A nanobody against a sigma-70 region 2 protein

The site on this RNA polymerase sigma-70 region 2 domain-containing protein, from Eubacteriales, posed a problem of mixed chemistry. Its helices set acidic, basic and amide side chains close beside hydrophobic ones, so a binder had to cover nonpolar surface without leaving buried polar groups short of partners. The binder was a nanobody (VHH) of 126 residues. All structures and binding outcomes here were computed, and none was checked by experiment.

Target sequence: MKPPLKMLIEKYRNNLYTAAFNVCKNAQDAEDVVQDTFLQYWSQKKEFETEQHIRAWLLRVAINKAKNKNNTFFQAKRVPAGGLYGNPGLPVGGVVRIV

Starting nanobody: EVQLLESGGGLVQAGDSLRLSCAASGRTFGIYAIGWFRQAPGKEREFVAAIRWLSGRTYYADSVKGRFTISRDNAKNTVYLQMNSLKPEDTAIYYCAAITRYNPSDYFTPETFDYWGQGTQVTVSS

Folding the sequences together gives this model.
């Protein structure tokens, strides 16, 4: 099953935010984690058997992303997003890859 | 399913300020980020600034840092680009664009944005 994204956001957004914030202790990071989690769910092709499996996946991914926010190695290498360069805490982009 | 409408462009003199607006409508809950690009005559479209839809985290091209500020009004689904200390080299068509897909890369290239506005002209004279 793959329920509409809007329904999942309305139902689980606060649960994901609380779980992420408890790990990363930063409101802006937790908001990014919540948004990234829902959009990653929607971009993948996998269908789940039950909504409980979807909830478990959403929470696991959000907690893992929040742990990655605590890893300041990506934050320390961040460059401004601008054409050819990106933030090292996000996937590297542009014509020249930056790690 | 996302529509973007730019406004606020015009003719100004060097040193002036101008504020662009980008009104988003449609499936706004699925927006990852809103960005501004610009294209001068004979040049490729280049990144200016972007803002994450939920968190409000901002990103700037080096050429505009300290002069331009991107912001968002959550109640109006509108993103603003405040452009201060404008220079003739800022003359371009300015485009609002949206990413509605999960973007695990930190690339902000024209290819990562899947919805585009019509553009608004900004002309900065000497």
């Amino acid at each position: 099953m793959k329920p509409p994204l809007k329904m999942l956001i309305e139902k689980y957004r606060n649960n994901l935010y609380t779980a992420a914030f408890n790990v990363c202790k930063n409101a802006q990071d937790a908001e990014d984690v919540v948004q990234d989690t829902f959009l990653q769910y929607w971009s993948q092709k996998k269908e789940f058997e039950t909504e409980q499996h979807i909830r478990a996946w959403l929470l696991r991914v959000a907690i893992n992303k929040a742990k990655n926010k605590n890893n300041t190695f990506f934050q320390a290498k961040r460059v401004p997003a601008g054409g050819l360069y990106g933030n090292p805490g996000l996937p590297v982009g542009g014509v020249v890859r930056i790690v | 399913e996302v529509q973007l409408l730019e406004s606020g462009g015009g003719l100004v003199q060097a040193g002036d300020s101008l504020r662009l607006s980008c009104a988003a409508s449609g499936r706004t809950f699925g927006i990852y980020a809103i960005g501004w690009f610009r294209q001068a005559p004979g040049k490729e479209r280049e990144f200016v600034a972007a803002i994450r839809w939920l968190s409000g985290r901002t990103y700037y091209a080096d050429s505009v840092k300290g002069r331009f500020t991107i912001s968002r009004d959550n109640a109006k689904n509108t993103v603003y680009l405040q452009m201060n200390s404008l220079k003739p080299e800022d003359t371009a068509i300015y485009y609002c664009a949206a990413i509605t897909r999960y973007n695990p890369s930190d690339y902000f290239t024209p290819e990562t944005f899947d919805y585009w506005g019509q553009g608004t002209q900004v002309t900065v004279s000497s």

Residues were numbered sequentially along each chain, without an antibody scheme. In the starting model, all three binding loops, CDR1, CDR2 and CDR3, met the target's helical stretch from Gln28 to Gln40. Each candidate was made from the best design so far and compared with it.

The first candidate, Tyr32 to Arg in CDR1 with Leu54 to Phe in CDR2, yielded a binder predicted to grip the target far less firmly. Tyr32 had rested against target Leu39 and made a backbone hydrogen bond to target Gln35, while Leu54 had lain against target Arg13 and Gln35. The candidate could not be placed reliably on the target, and this result alone could not separate the two substitutions.

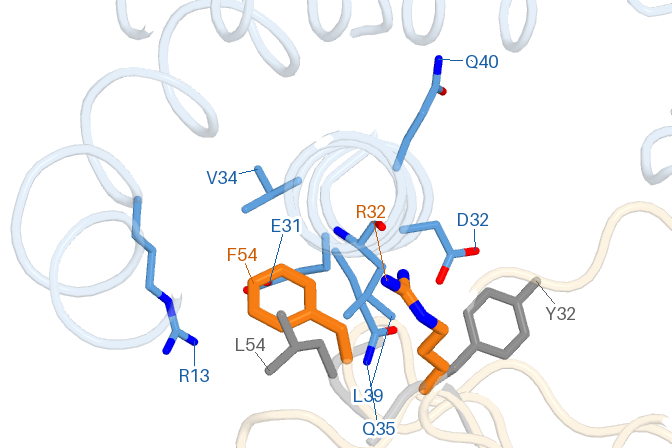
Leu54 to Phe and Tyr32 to Arg, laid onto the earlier pose, with old side chains gray, new ones orange and target residues, including Arg13, Gln35 and Leu39, blue. In every panel, a dashed line is a polar contact in that particular model; the description keeps to bonds found in a majority of the models.

After Tyr32 to Arg alone, the predicted affinity was far lower, again with no dependable pose. This substitution was therefore enough to cause a large loss. It replaced an aromatic ring with a flexible, charged side chain, probably a poor neighbour for the hydrophobic target Leu39.

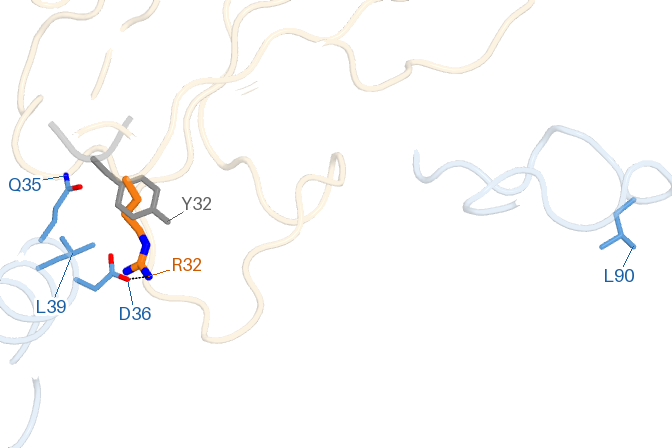
Tyr32 to Arg, with target Gln35, Asp36 and Leu39.

Tyr59 to Gln, in CDR2, was predicted to be highly detrimental to binding. The tyrosine had only grazed target Ala81, yet the glutamine version had no convincing placement. So slight a contact did not explain the loss, although the ring may have helped support the nanobody's own loops.

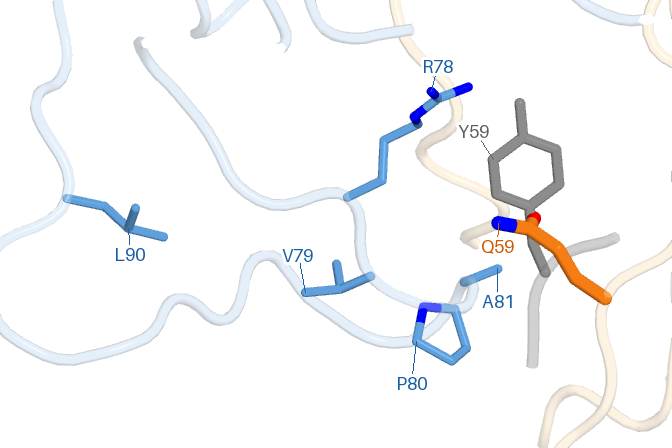
Tyr59 to Gln, with target Arg78, Val79, Pro80 and Ala81.

When Asp106 to Thr was made in CDR3, modelled binding was much poorer. The aspartate had made only glancing contact with target Gly86, and no trustworthy complex emerged with threonine. The contacts offered no explanation; a role for the carboxylate in shaping CDR3 was one possibility.

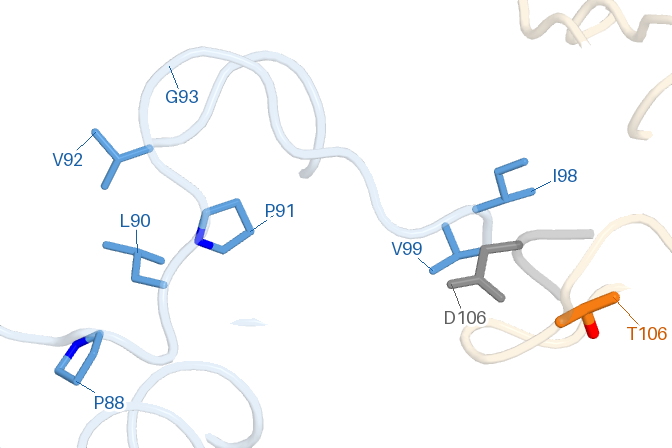
Asp106 to Thr, with target Pro88, Leu90, Pro91 and Ile98.

For Tyr102 to His with Asp106 to Ile, both in CDR3, the prediction was, in short, much worse. Tyr102 had lain across target Asp36, Leu39 and Gln40 and hydrogen-bonded to target Lys65. Histidine's smaller ring may have fallen short of those partners, but the candidate also lacked Asp106, already seen to be sensitive. Its binding mode was unresolved, and neither substitution could be singled out.

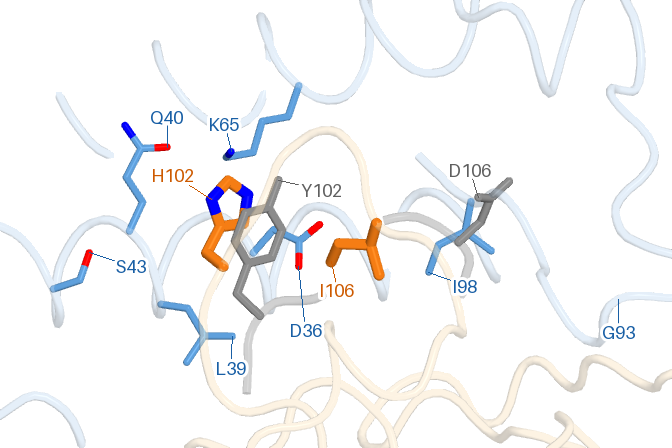
Tyr102 to His and Asp106 to Ile, with target Asp36, Leu39, Gln40 and Lys65.

Tyr102 to Arg gave a nanobody expected to hold the target far more weakly. Arginine could in principle have paired with target Asp36, but no reliable pose supported that. Losing the ring against target Leu39 and bringing a positive charge toward target Lys65 plausibly outweighed any attraction.

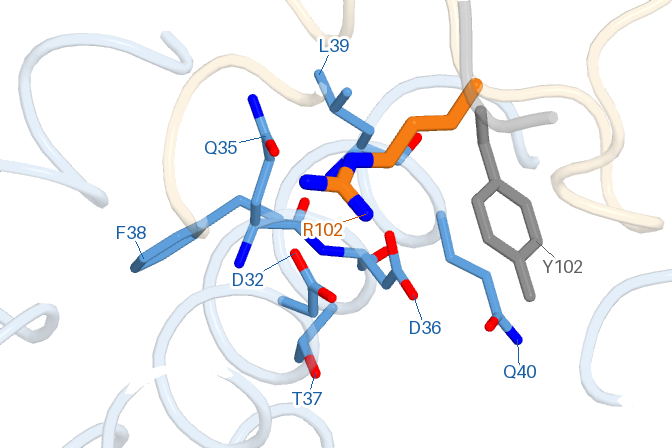
Tyr102 to Arg, laid onto the earlier pose, with target Asp36, Leu39 and Gln40.

After Gly30 to Met in CDR1 and Tyr59 to Asp, the computed affinity was far lower. The original residues had only brushed target Leu39 and Ala81, respectively, and the new ones could not be located with confidence. Removing Tyr59 had already been costly on its own and may have been so again, which left the effect of methionine unknown.

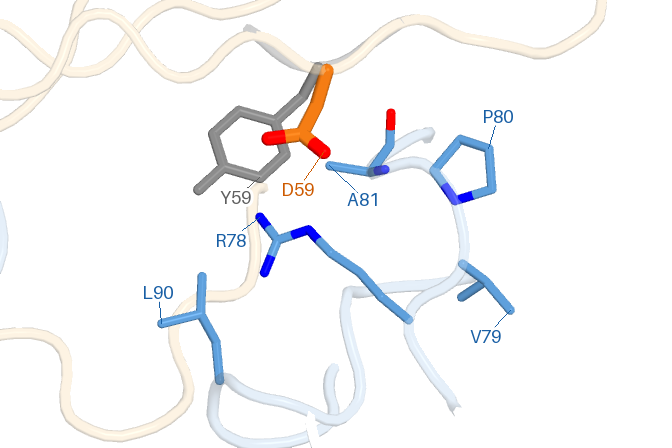
Tyr59 to Asp, laid onto the earlier pose, with target Arg78, Pro80 and Ala81.

Arg52 to Ile, in CDR2, was predicted to do severe harm to binding. Arg52 had formed salt bridges with target Asp32 and Asp36 and a hydrogen bond with target Gln35. A short hydrocarbon side chain could supply none of these, which probably explained why the candidate found no settled position on the acidic helix.

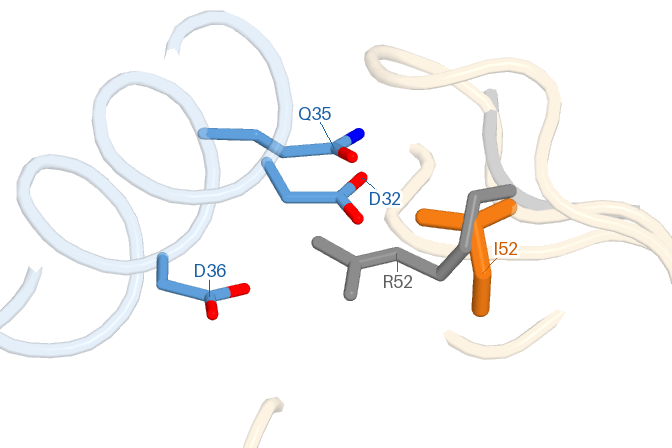
Arg52 to Ile, laid onto the earlier pose, with target Asp32, Gln35 and Asp36.

With Phe108 to Tyr in CDR3, binding was expected to be comparable. Phenylalanine had sat against target Ala81, whereas tyrosine, in a shifted pose, lightly touched target Gly82 and Tyr85. The added hydroxyl seemed tolerated but brought no clear advantage, and the starting nanobody remained the best design so far.

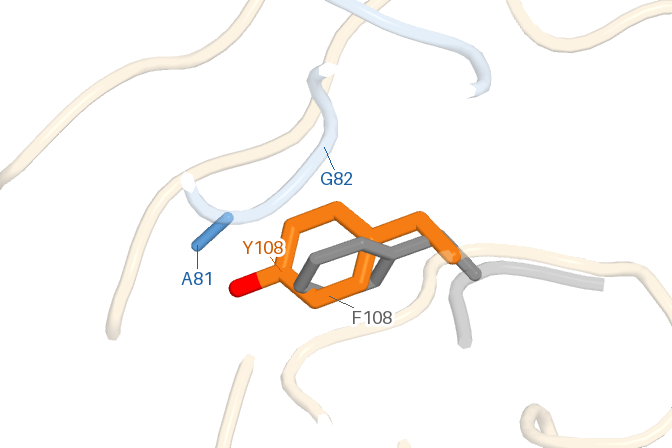
Phe108 to Tyr, with target Ala81 and Gly82.

The computed verdict on Arg101 to Phe with Asp106 to Tyr, both in CDR3, was much worse. Arg101 had just reached target Leu39, and Asp106 target Gly86. The two new rings produced no credible complex. The result fitted the earlier losses on replacing Asp106, though the part played by Phe101 was not isolated.

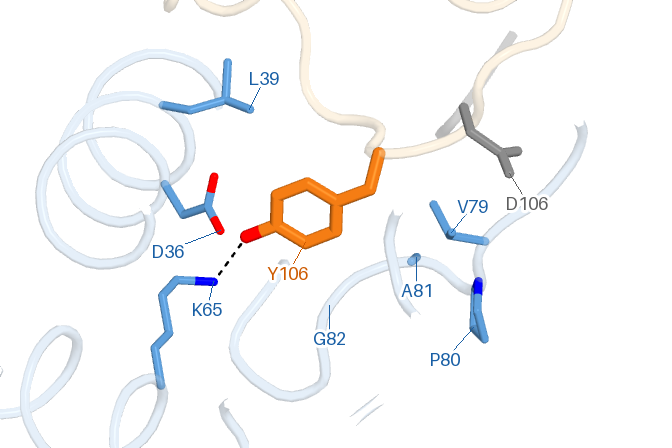
Asp106 to Tyr, with target Asp36, Leu39, Lys65 and Ala81.

Leu54 to Phe alone yielded a binder predicted to grip the target far more firmly. The pose shifted, and phenylalanine kept leucine's contacts with target Arg13 and Gln35 while adding target Ile9, Glu31 and Val34. The broad ring apparently made better use of a patch formed by hydrophobic residues and the carbon stems of polar ones. In the first candidate, Arg32 had evidently masked this benefit. Phe54 was carried forward in the new best design so far.

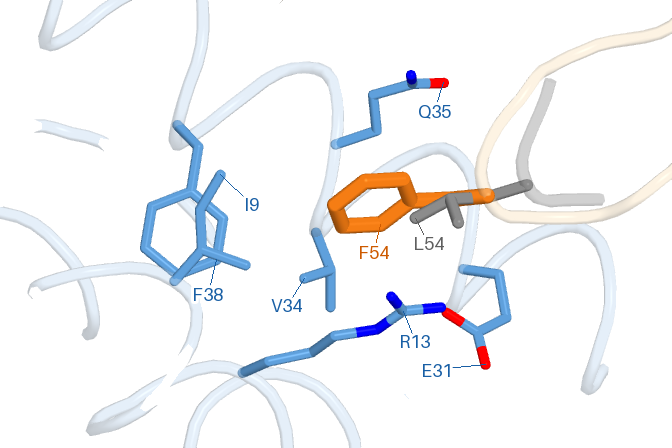
Leu54 to Phe, with target Ile9, Arg13, Glu31, Val34 and Gln35.

After Tyr32 to Arg together with Thr100 to Val in CDR3, the modelled affinity fell steeply. Thr100 had made no consistent contact with the target, while Tyr32 had still covered target Leu39. No reliable pose remained. Arg32 was the likelier cause, given its effect alone, but a contribution from valine could not be excluded.

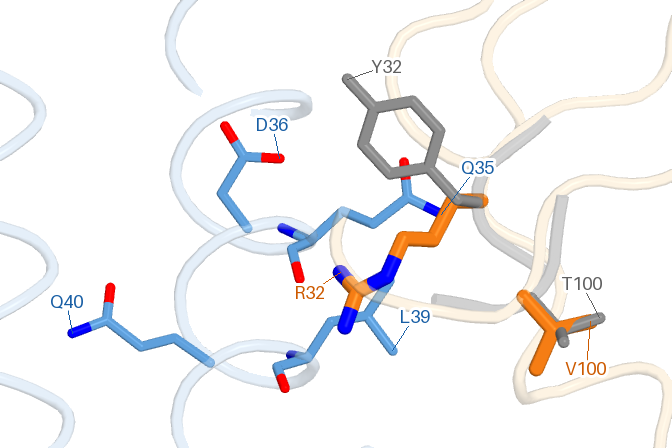
Tyr32 to Arg and Thr100 to Val, laid onto the earlier pose, with target Gln35, Asp36 and Leu39.

Phe54 to Ile was computed to be strongly detrimental. The ring had spanned the patch around target Ile9, Arg13 and Val34, and with isoleucine the nanobody's placement became uncertain. Since leucine had also fared worse than phenylalanine, hydrophobicity alone seemed insufficient here. Reach and flatness probably mattered, and isoleucine's branch next to the backbone may have fitted awkwardly.

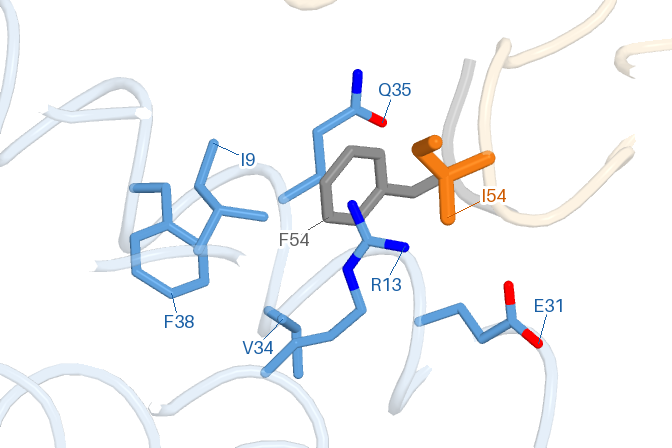
Phe54 to Ile, with target Ile9, Arg13, Val34 and Phe38.

When Tyr32 to Arg was paired with Pro104 to Arg in CDR3, predicted binding was far poorer. Pro104 had no lasting target contact, and the candidate gave no clear pose to inspect. Losing proline may have loosened the loop, but exchanging the ring beside target Leu39 for arginine could have accounted for the result by itself.

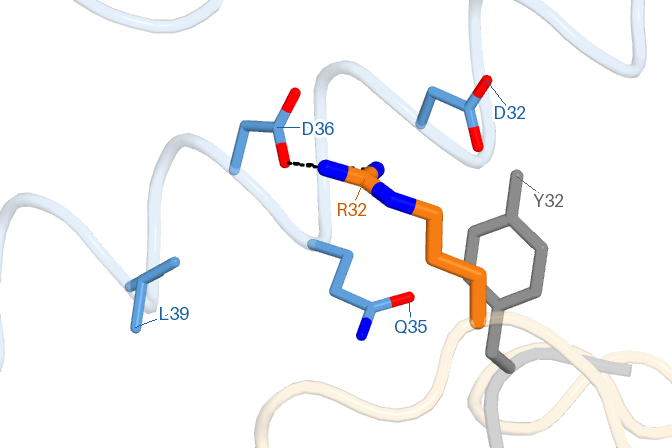
Tyr32 to Arg, with target Asp32, Gln35, Asp36 and Leu39.

Tyr59 to Arg with Tyr102 to Asp came out, in brief, far worse in the prediction. Tyr59 no longer touched the target consistently, but Tyr102 had retained its packing and its hydrogen bond to target Lys65. Aspartate removed that ring and would probably have been repelled by target Asp36. With two substitutions and no dependable structure, the blame could not be apportioned.

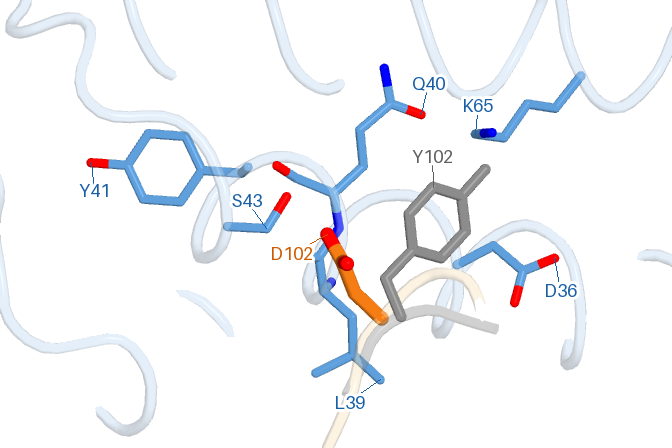
Tyr102 to Asp, laid onto the earlier pose, with target Asp36, Leu39, Gln40 and Lys65.

Phe29 to Arg in CDR1, combined with Tyr59 to Arg, produced a binder expected to hold on much less firmly. Phe29 had leaned on target Leu5 and Lys6, where arginine would plausibly have lost hydrophobic contact and met a like charge. The complex could not be modelled with confidence, and the loss of Tyr59 was another possible cause.

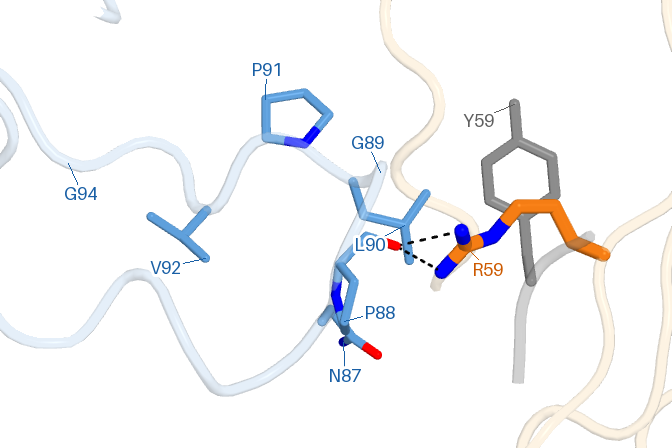
Tyr59 to Arg, with target Asn87, Pro88, Leu90 and Pro91.

After Arg57 to Lys in CDR2, the predicted affinity was much lower. Arginine had formed salt bridges with target Asp29 and Asp32, and had both packed against and hydrogen-bonded to target Gln28. In a shifted pose, lysine merely skimmed target Gln28, Asp32 and Pro88. Because the charge was unchanged, the loss pointed to arginine's longer reach and its flat guanidinium group, which can donate hydrogen bonds in several directions.

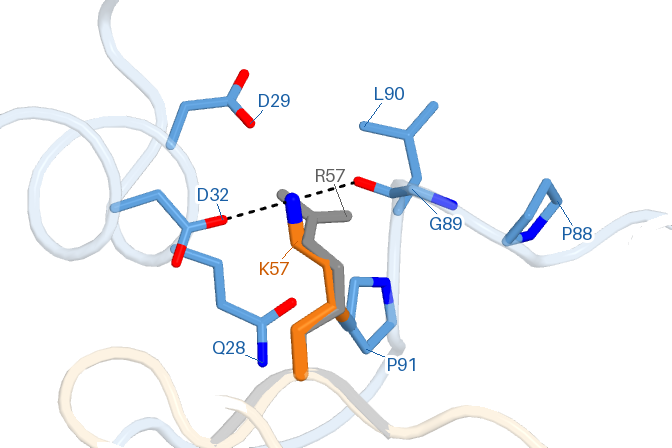
Arg57 to Lys, with the old binder laid onto the new pose, beside target Gln28, Asp29 and Asp32.

Gly30 to Leu with Tyr32 to Trp, both in CDR1, was predicted to be beneficial for binding. Where glycine had only grazed target Leu39, leucine settled against target Trp42. Tryptophan kept the contact with target Leu39, packed against target Gln35 in place of the earlier backbone hydrogen bond, and gained a hydrogen bond to target Asp36. The pose shifted, and the binder's Phe54 lost its contact with target Ile9. Added nonpolar contact and the new hydrogen bond probably outweighed these losses, although neither substitution was tested alone. Both were kept.

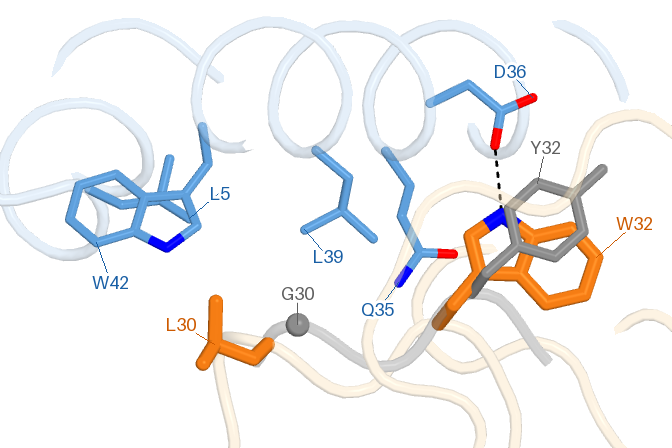
Tyr32 to Trp and Gly30 to Leu, with target Gln35, Asp36, Leu39 and Trp42.

The best design overall carried Gly30 to Leu, Tyr32 to Trp and Leu54 to Phe. Its interface was modelled with confidence, and it was predicted to bind far better than the starting nanobody.

Final sequence: EVQLLESGGGLVQAGDSLRLSCAASGRTFLIWAIGWFRQAPGKEREFVAAIRWFSGRTYYADSVKGRFTISRDNAKNTVYLQMNSLKPEDTAIYYCAAITRYNPSDYFTPETFDYWGQGTQVTVSS

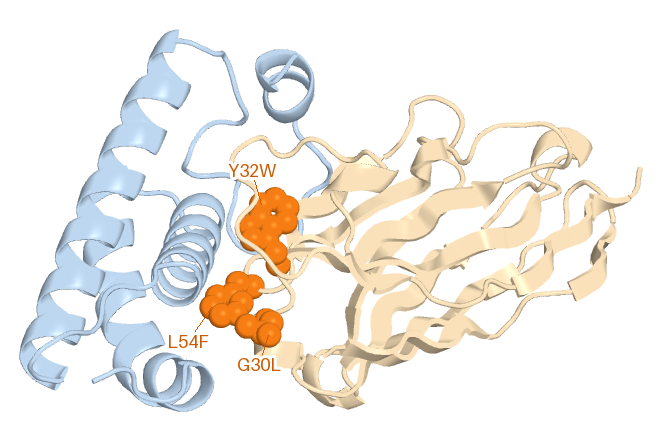
The whole final complex, with the target pale blue, the binder pale orange and the side chains that differ from the start as orange spheres.

The predictions favored a binder that met the target's aspartates with arginines and covered the surrounding surface with aromatic rings. The binder's Arg52 and Arg57 together engaged target Asp29, Asp32 and Asp36, supported by a hydrogen bond from its Ser55. Binder position 54 did best with phenylalanine, against target Arg13, Glu31, Val34 and Gln35, and position 102 with tyrosine, which reached both target Leu39 and Lys65. In CDR1, the favored arrangement put Phe29 on target Leu5 and Lys6, and paired Leu30 on target Trp42 with Trp32 on target Leu39.

The predictions argued against arginine at binder positions 32 and 102, isoleucine at 52 and 54, and even the conservative lysine at 57. They also favored keeping the binder's Tyr59 and Asp106: although these hardly met the target, every candidate that replaced either was predicted to bind far worse.